Engineer: An arginine sits on a strand at the binding site of our target, the copper resistance protein CopC from a Gammaproteobacteria bacterium.

The target sequence is: MKSKSFLRFPAVLATLIVSLAAYAHTPLKTSSPAADSTVAQASAIEVEFNGPVRLVRLQVMQGEVEIPTEFSMNPEPVAAYRIDAPDIPAGKITVEWAAIGADGHTLTDTFSFTVDPNAAATAGN

The starting 74-residue minibinder is: SEELAELDRFKKRTVKKFQNAASAIVDRIDAARRIGGEAADAEIERLDQQRQQLMADFAEFSEAYKQERRRILQ

In silico complex, binder last:
């Protein structure tokens, strides 16, 4: 009869590969009005990205109604945009945007804020 | 001048067309990403080539507009 193998300590290096969902985005760094904020009034949308992008869409919505803006695509990629929109009404406002990053990666997203003329004043709005 | 005003109206209409085309390409890429698979990857590659060409054409248009504006203003 053959002798049994002795137990040896497992030297198995457990490689736990944590797959980070790496997304090569140029996400919105900041906006004015800020996402999920309440402001007394708004007459422009400012958006800043972490790097140069070509903004190709910026729409201001209240429900299904599109609010006019002065958005115009820039010939050059830039990191910051200011879009005049003098007719933003009171209520919940949704901004829908699309951009092309410097690497050609495409990104779409939305953010919302509330216009309430009776809100307590906030700095910078 | 009337010539400059006509040029700027033409530029505004033309930029709007480029915006609409670029926005549509982004939406089509996003839709293909949601589907996934080899057919969708091939579609994204085709759309990426169209996007590159569109941006090159927009840069060319933008330069031509600047040159014509300078000619009018001298």
């Amino acid at each position: 009869m053959k002798s049994k193998s002795f137990l040896r300590f497992p030297a198995v290096l457990a490689t736990l590969i944590v797959s980070l969902a790496a997304y090569a985005h140029t996400p919105l760094k900041t906006s004015s009005p800020a996402a999920d904020s309440t402001v007394a009034q708004a007459s422009a949308i400012e958006v800043e990205f972490n790097g140069p992008v070509r903004l190709v869409r910026l729409q201001v919505m209240q429900g299904e109604v599109e609010i006019p803006t002065e958005f115009s695509m820039n010939p050059e990629p830039v990191a910051a945009y200011r879009i005049d929109a003098p007719d933003i009404p009171a209520g919940k406002i949704t901004v829908e945007w699309a951009a092309i990053g410097a690497d050609g990666h495409t990104l779409t997203d939305t953010f919302s804020f509330t216009v309430d003329p009776n809100a307590a004043a906030t700095a910078g709005n | 001048s009337e010539e400059l005003a006509e040029l700027d109206r033409f530029k505004k209409r033309t930029v709007k067309k480029f915006q609409n085309a670029a926005s549509a390409i982004v939406d089509r890429i996003d839709a293909a990403r949601r589907i996934g698979g080899e057919a969708a990857d091939a579609e994204i590659e085709r759309l990426d080539q169209q996007r590159q060409q569109l941006m090159a054409d927009f840069a060319e248009f933008s330069e031509a507009y600047k040159q014509e504006r300078r000619r009018i203003l001298q």

How do they meet?

Analyst: All structures and binding outcomes here are computed, not measured. Binder helix 1 meets that arginine, target Arg57, along with Val56, Thr106 and Thr108. Helix 2 covers target Arg54 and Ile100, and both helices reach the target's Phe71 to Pro75 loop. Each mutant is compared with the baseline, the best design so far.

Engineer: Take binder Asp27 to Ala and Ile29 to Leu, in helix 1. Asp27 forms a salt bridge with target Arg57, while Ile29 grazes target Thr106. Would this mutant be preferred?

Analyst: No, the baseline is predicted to bind far better. Ala27 has no stable contact, and Leu29 still only grazes Thr106. Losing the charge pair is the likelier cause.

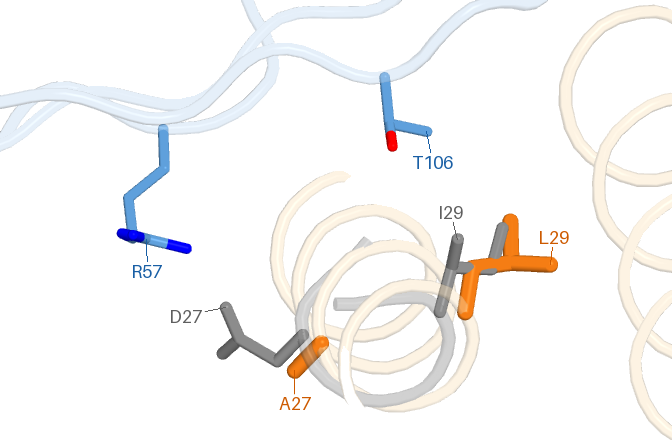
Binder Asp27 to Ala and Ile29 to Leu, with old side chains gray, new ones orange, and target Arg57 and Thr106 blue. Each close-up shows one of several predicted models, with close polar atoms joined by dashes; a bond that most other predictions lack is treated as absent in the text.

Engineer: Characterise binder Ser23 to Asp with Arg33 to Ser. In helix 1, Ser23 touches and hydrogen-bonds to target Arg57, and Arg33 hydrogen-bonds to target Thr106.

Analyst: Predicted binding is greatly impaired. The mutant has no reliable placement, so its contacts are unknown. An acid near arginine looks attractive, but aspartate may fit poorly in serine's space. Neither edit is isolated.

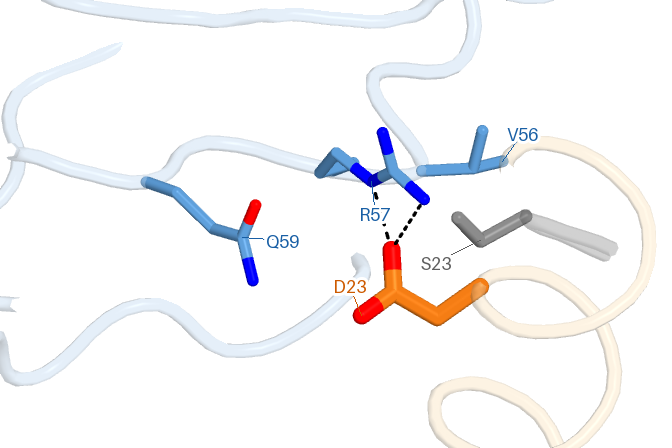
Binder Ser23 to Asp beside target Val56, Arg57 and Gln59.

Engineer: Binder Asp30 hydrogen-bonds to target Thr108, and Phe58, in helix 2, rests against target Met73, Asn74 and Pro75. Does Asp30 to Glu with Phe58 to Leu lose or gain affinity?

Analyst: It loses predicted affinity. Glu30 keeps the hydrogen bond, but Leu58 reaches only Pro75. Thinner loop packing may be the cost in this setting, despite new binder contacts with target Glu76.

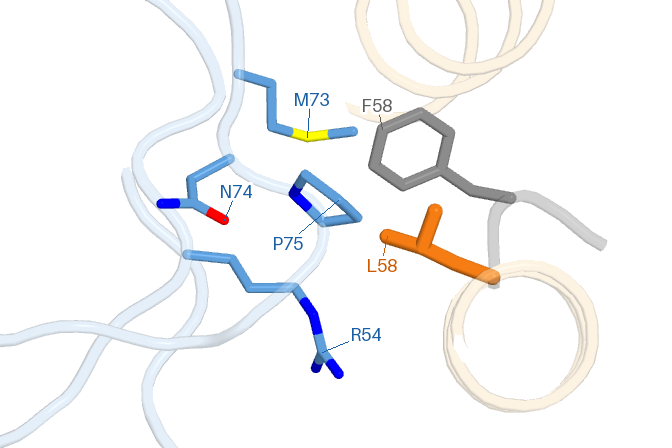
Binder Phe58 to Leu beside target Met73, Asn74 and Pro75.

Engineer: Would you keep or drop binder Ala22 to Phe with Arg33 to Val? Ala22 sits against target Val56, and Arg33 bonds to target Thr106.

Analyst: Drop it; modelled binding suffers badly. No dependable pose emerges. A ring may be too bulky where helix 1 approaches the strand, though valine also gives up arginine's hydrogen bonding.

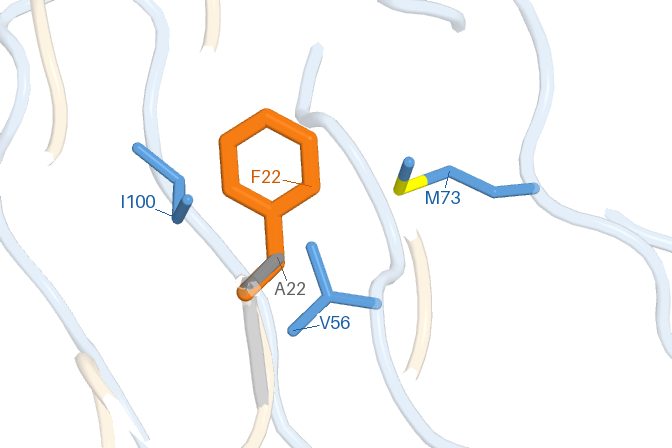
Binder Ala22 to Phe, overlaid on the baseline pose, near target Val56, Met73 and Ile100.

Engineer: Does binder Asp30 to Asn with Phe58 to Asp improve or worsen binding? The old residues contact target Thr108 and the Met73 to Pro75 stretch, respectively.

Analyst: It worsens predicted binding sharply, leaving the pose uncertain. Putting a charge where a hydrophobic ring covers the loop is plausibly costly, but Asn30 may contribute.

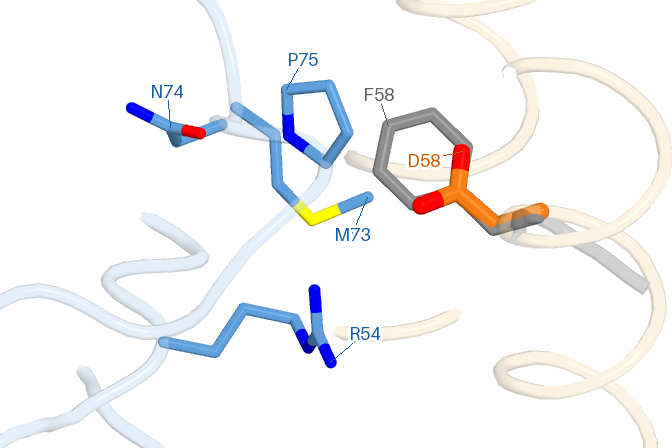
Binder Phe58 to Asp, overlaid on the baseline pose, near target Met73, Asn74 and Pro75.

Engineer: Consider binder Asp30 to Gln and Arg51 to Lys. Asp30 bonds to target Thr108; Arg51, in helix 2, lies against target Ile100 and Gly104, bonding to the glycine's backbone. Would this mutant be preferred?

Analyst: Yes, it is predicted to bind better, and both edits enter the baseline. Gln30 rests on Thr108, while Lys51 keeps the Ile100 contact and the backbone bond. These similar contacts don't explain the gain.

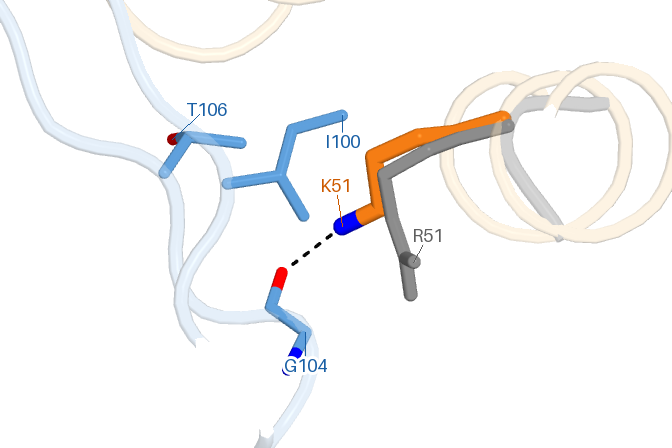
Binder Arg51 to Lys beside target Ile100, Gly104 and Thr106.

Engineer: Characterise binder Ser23 to Asp with Phe58 to Glu. Ser23 bonds to target Arg57, and Phe58 covers the target loop.

Analyst: Modelled binding is severely impaired, with no trustworthy pose. Both positions may resist an acid, since burying a carboxylate strips away its water, but their effects can't be separated.

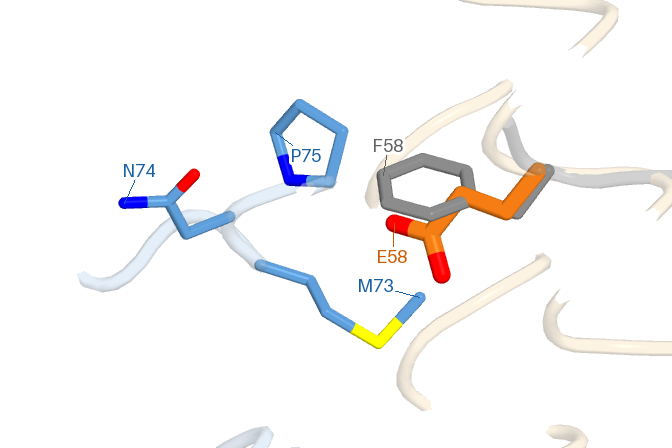
Binder Phe58 to Glu, overlaid on the baseline pose, near target Met73, Asn74 and Pro75.

Engineer: Binder Arg33 bonds to target Thr106, and Met55, in helix 2, touches target Arg54 and Ile100. Does Arg33 to Lys with Met55 to Val lose or gain affinity?

Analyst: Neither, by prediction, so the baseline stays. Lys33 just brushes Thr106, and Val55 retains only Arg54. The binder shifts position, which may offset the lost contacts.

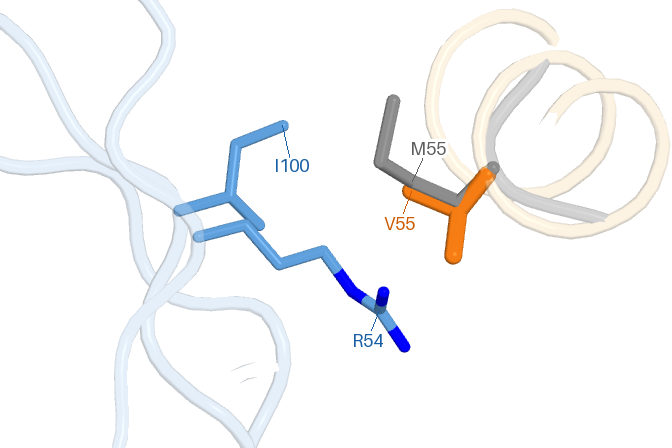
Binder Met55 to Val near target Arg54 and Ile100, with the old binder overlaid on the new pose.

Engineer: Would you keep or drop binder Arg46 to Glu with Ser62 to Phe, both in helix 2? Arg46 has no lasting target contact, and Ser62 touches target Pro75.

Analyst: Keep both; predicted binding improves, making this the baseline. Glu46 has no stable partner either, and Phe62 lies on Pro75. Aromatic rings pack well against proline, a plausible reason, though the charge reversal could also matter.

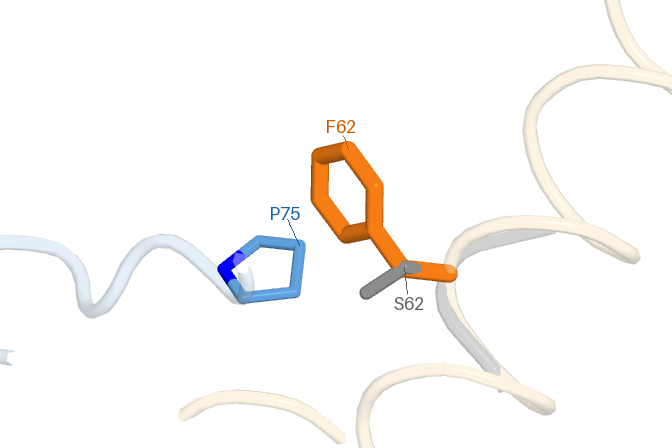
Binder Ser62 to Phe beside target Pro75.

Engineer: Does binder Ala22 to Trp with Asp27 to Asn improve or worsen binding? Ala22 touches target Val56, and Asp27 pairs with target Arg57.

Analyst: It worsens computed binding greatly, and no convincing pose remains. Tryptophan probably crowds a tight spot, while neutral asparagine cannot form the salt bridge.

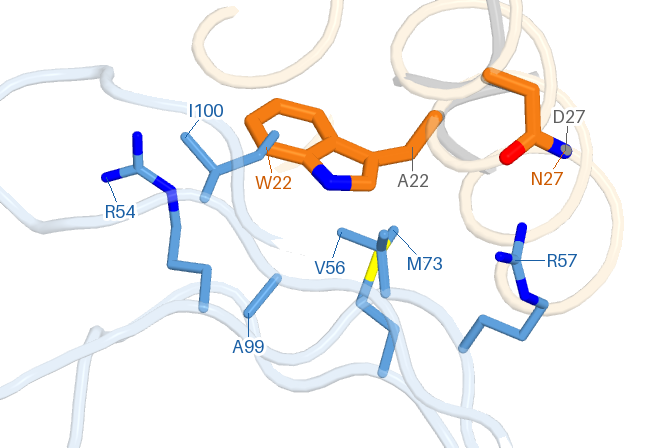
Binder Ala22 to Trp and Asp27 to Asn, overlaid on the baseline pose, near target Val56 and Arg57.

Engineer: In this baseline, binder Gln30 hydrogen-bonds to target Thr106 and Thr108. Binder Lys51 touches target Ile100 and Thr106 and bonds to the Gly104 backbone. Would Gln30 to Glu with Lys51 to Met be preferred?

Analyst: Yes, it is expected to bind better, and both edits carry forward. Glu30 bonds to Thr108 and adds a second salt bridge to target Arg57. Met51 rests on Ile100, while binder Val26 moves onto target Arg57 and Ala98. The extra charge pair and a nonpolar partner for isoleucine may both help.

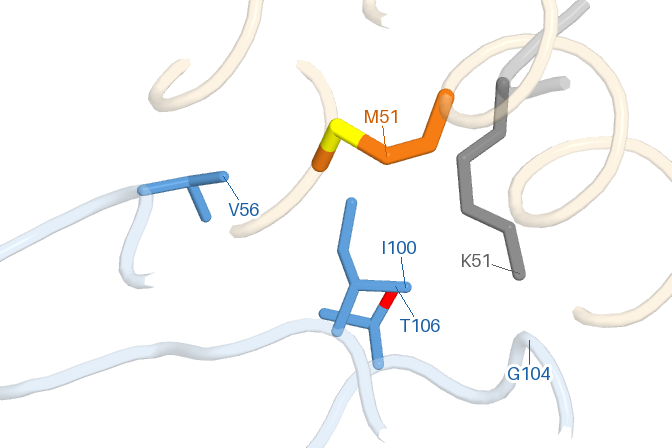
Binder Lys51 to Met beside target Val56, Ile100, Gly104 and Thr106.

Engineer: Characterise binder Gln19 to Met with Ile29 to Val. Gln19, in helix 1, lies along target Phe71, Ser72 and Met73, bonding to the Met73 backbone. Ile29 now rests on target Thr106.

Analyst: Predicted binding is essentially unchanged, so the baseline stands. Met19 keeps the loop packing without the bond, and Val29 scarcely reaches Thr106. Packing may matter more than that bond at position 19.

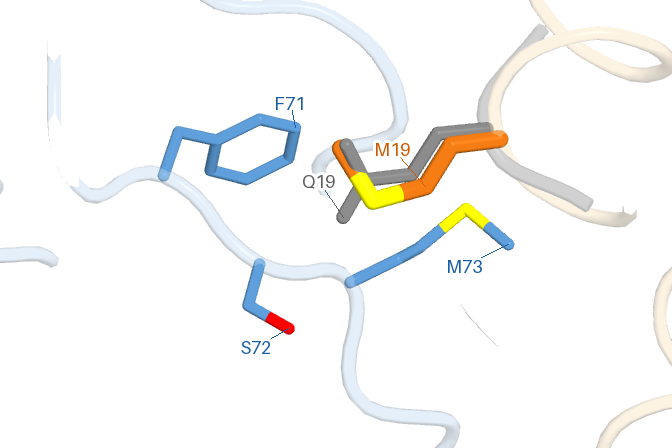
Binder Gln19 to Met beside target Phe71, Ser72 and Met73.

Engineer: Does binder Gln19 to Arg with Val26 to Met lose or gain affinity? Gln19 holds that same loop, and Val26 touches target Arg57 and Ala98.

Analyst: It loses a great deal of predicted affinity. Arg19 bonds to the target's Phe71 backbone, and Met26 meets target Val56, Ala98 and Thr106. Binder Glu30, Asp48 and Gln52 lose hydrogen bonds to target Thr108, Thr106 and Arg54, respectively, suggesting that the longer side chains disturb the wider fit.

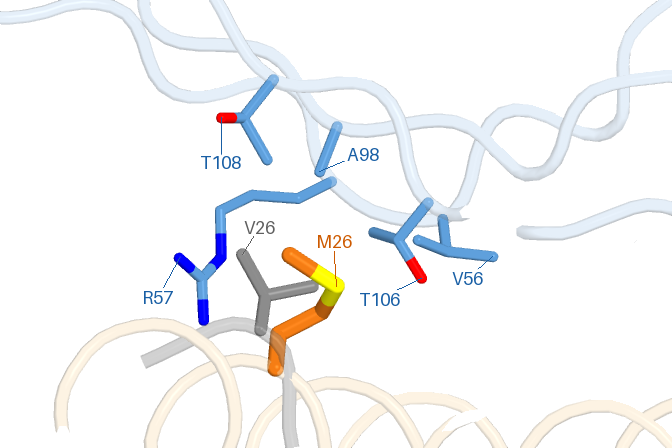
Binder Val26 to Met among target Val56, Arg57, Ala98 and Thr106.

Engineer: Binder Arg33 bonds to the target's Thr106 backbone, and Met55 now touches target Arg54, Val56, Met73 and Ile100. Would you keep or drop Arg33 to Asp with Met55 to Trp?

Analyst: Either way; modelled binding hardly shifts, and the baseline stays. Asp33 has no persistent contact, while Trp55 keeps methionine's partners and adds target Asn74 and Pro75. The effects may cancel, or both positions may be tolerant.

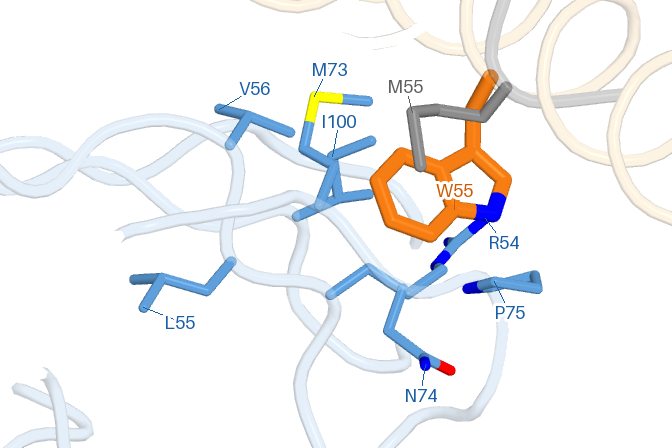
Binder Met55 to Trp among target Arg54, Val56, Met73, Pro75 and Ile100.

Engineer: Does binder Phe58 to Leu with Ala59 to Arg improve or worsen binding? Phe58 covers target Met73 to Pro75, and Ala59 skims that proline.

Analyst: Neither; the prediction looks neutral, and neither edit is adopted. Here Leu58 keeps the ring's loop partners. Arg59 contacts Pro75, bonds to its backbone and pairs with target Glu76, but water exposure may make those interactions worth little.

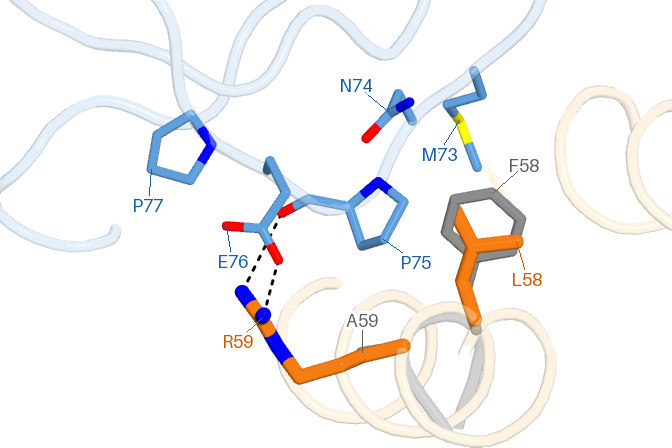
Binder Phe58 to Leu and Ala59 to Arg beside target Met73 through Pro77.

Engineer: Binder Glu30 engages target Arg57 and Thr108, while Gln52, in helix 2, hydrogen-bonds to target Arg54 and the Gly104 backbone. Would Glu30 to Tyr with Gln52 to Tyr be preferred?

Analyst: No, the baseline is predicted to bind better. Tyr30 only leans on Thr108, and Tyr52 hardly meets Arg54. The missing salt bridge and hydrogen bonds probably account for the loss.

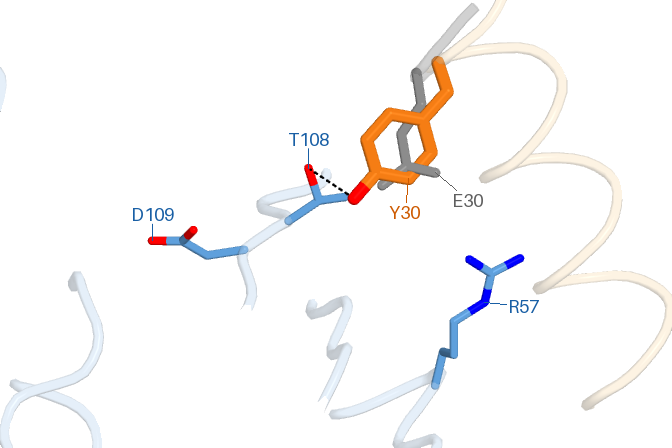
Binder Glu30 to Tyr beside target Arg57, Thr108 and Asp109.

Engineer: Characterise binder Val15 to Asn with Phe58 to Leu. Val15, in helix 1, brushes target Ser72 and Met73; Phe58 covers target Met73 to Pro75.

Analyst: Computed binding is about the same, so the baseline remains. Asn15 hydrogen-bonds to Ser72 and the Met73 backbone, and Leu58 preserves the loop contacts. Binder Gln19 switches its backbone partner from target Met73 to Phe71, so the loop may largely be trading contacts.

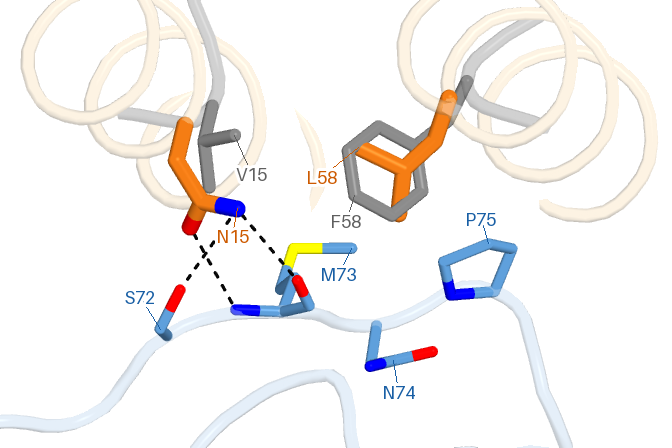
Binder Val15 to Asn and Phe58 to Leu beside target Ser72 through Pro75.

Engineer: Does binder Asp27 to Gln with Met51 to Asp lose or gain affinity? Asp27 pairs with target Arg57, and Met51 rests on target Ile100.

Analyst: It loses predicted affinity heavily. Gln27 has no stable partner, and Asp51 leaves Ile100 for a salt bridge with target Arg54. Binder Ser23 and Val26 also lose contacts with Arg57. The new charge pair apparently cannot replace what is lost.

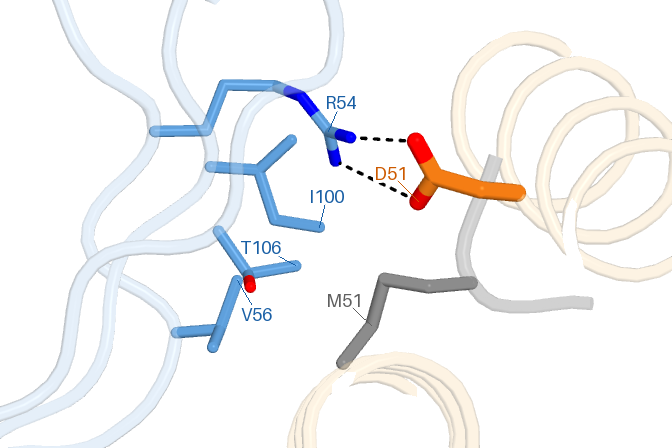
Binder Met51 to Asp beside target Arg54, Val56 and Ile100.

Engineer: Which design is best overall?

Analyst: The one carrying binder Asp30 to Glu, Arg46 to Glu, Arg51 to Met and Ser62 to Phe. It is predicted to bind far better than the start, with a confidently modelled interface.

Its sequence is: SEELAELDRFKKRTVKKFQNAASAIVDRIEAARRIGGEAADAEIEELDQQMQQLMADFAEFFEAYKQERRRILQ

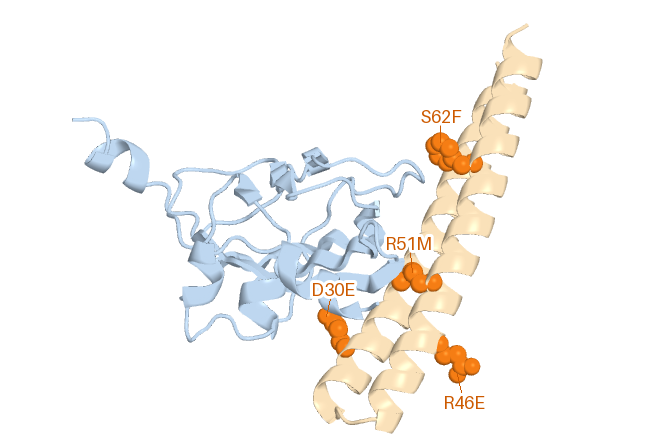
The final complex, with the target pale blue, the binder pale orange and side chains that differ from the start as orange spheres.

Engineer: What does this target want from a binder?

Analyst: The edits come in pairs, so individual preferences are inferred. On helix 1, the predictions favor acidic Asp27 and Glu30 around target Arg57, with compact Ala22, Ser23 and Val26 nearby and Gln19 along the target loop. On helix 2, they favor nonpolar Met51 and Met55 over target Ile100, hydrogen bonds from binder Asp48 and Gln52, and binder Phe58 and Phe62 against target Pro75.

Binder positions 33 and 55 allow some variety, and leucine can serve at 58 in the final design. The predictions argue against removing the charge at 27, adding bulk at 22 or 26, and placing acids at 23, 51 or 58.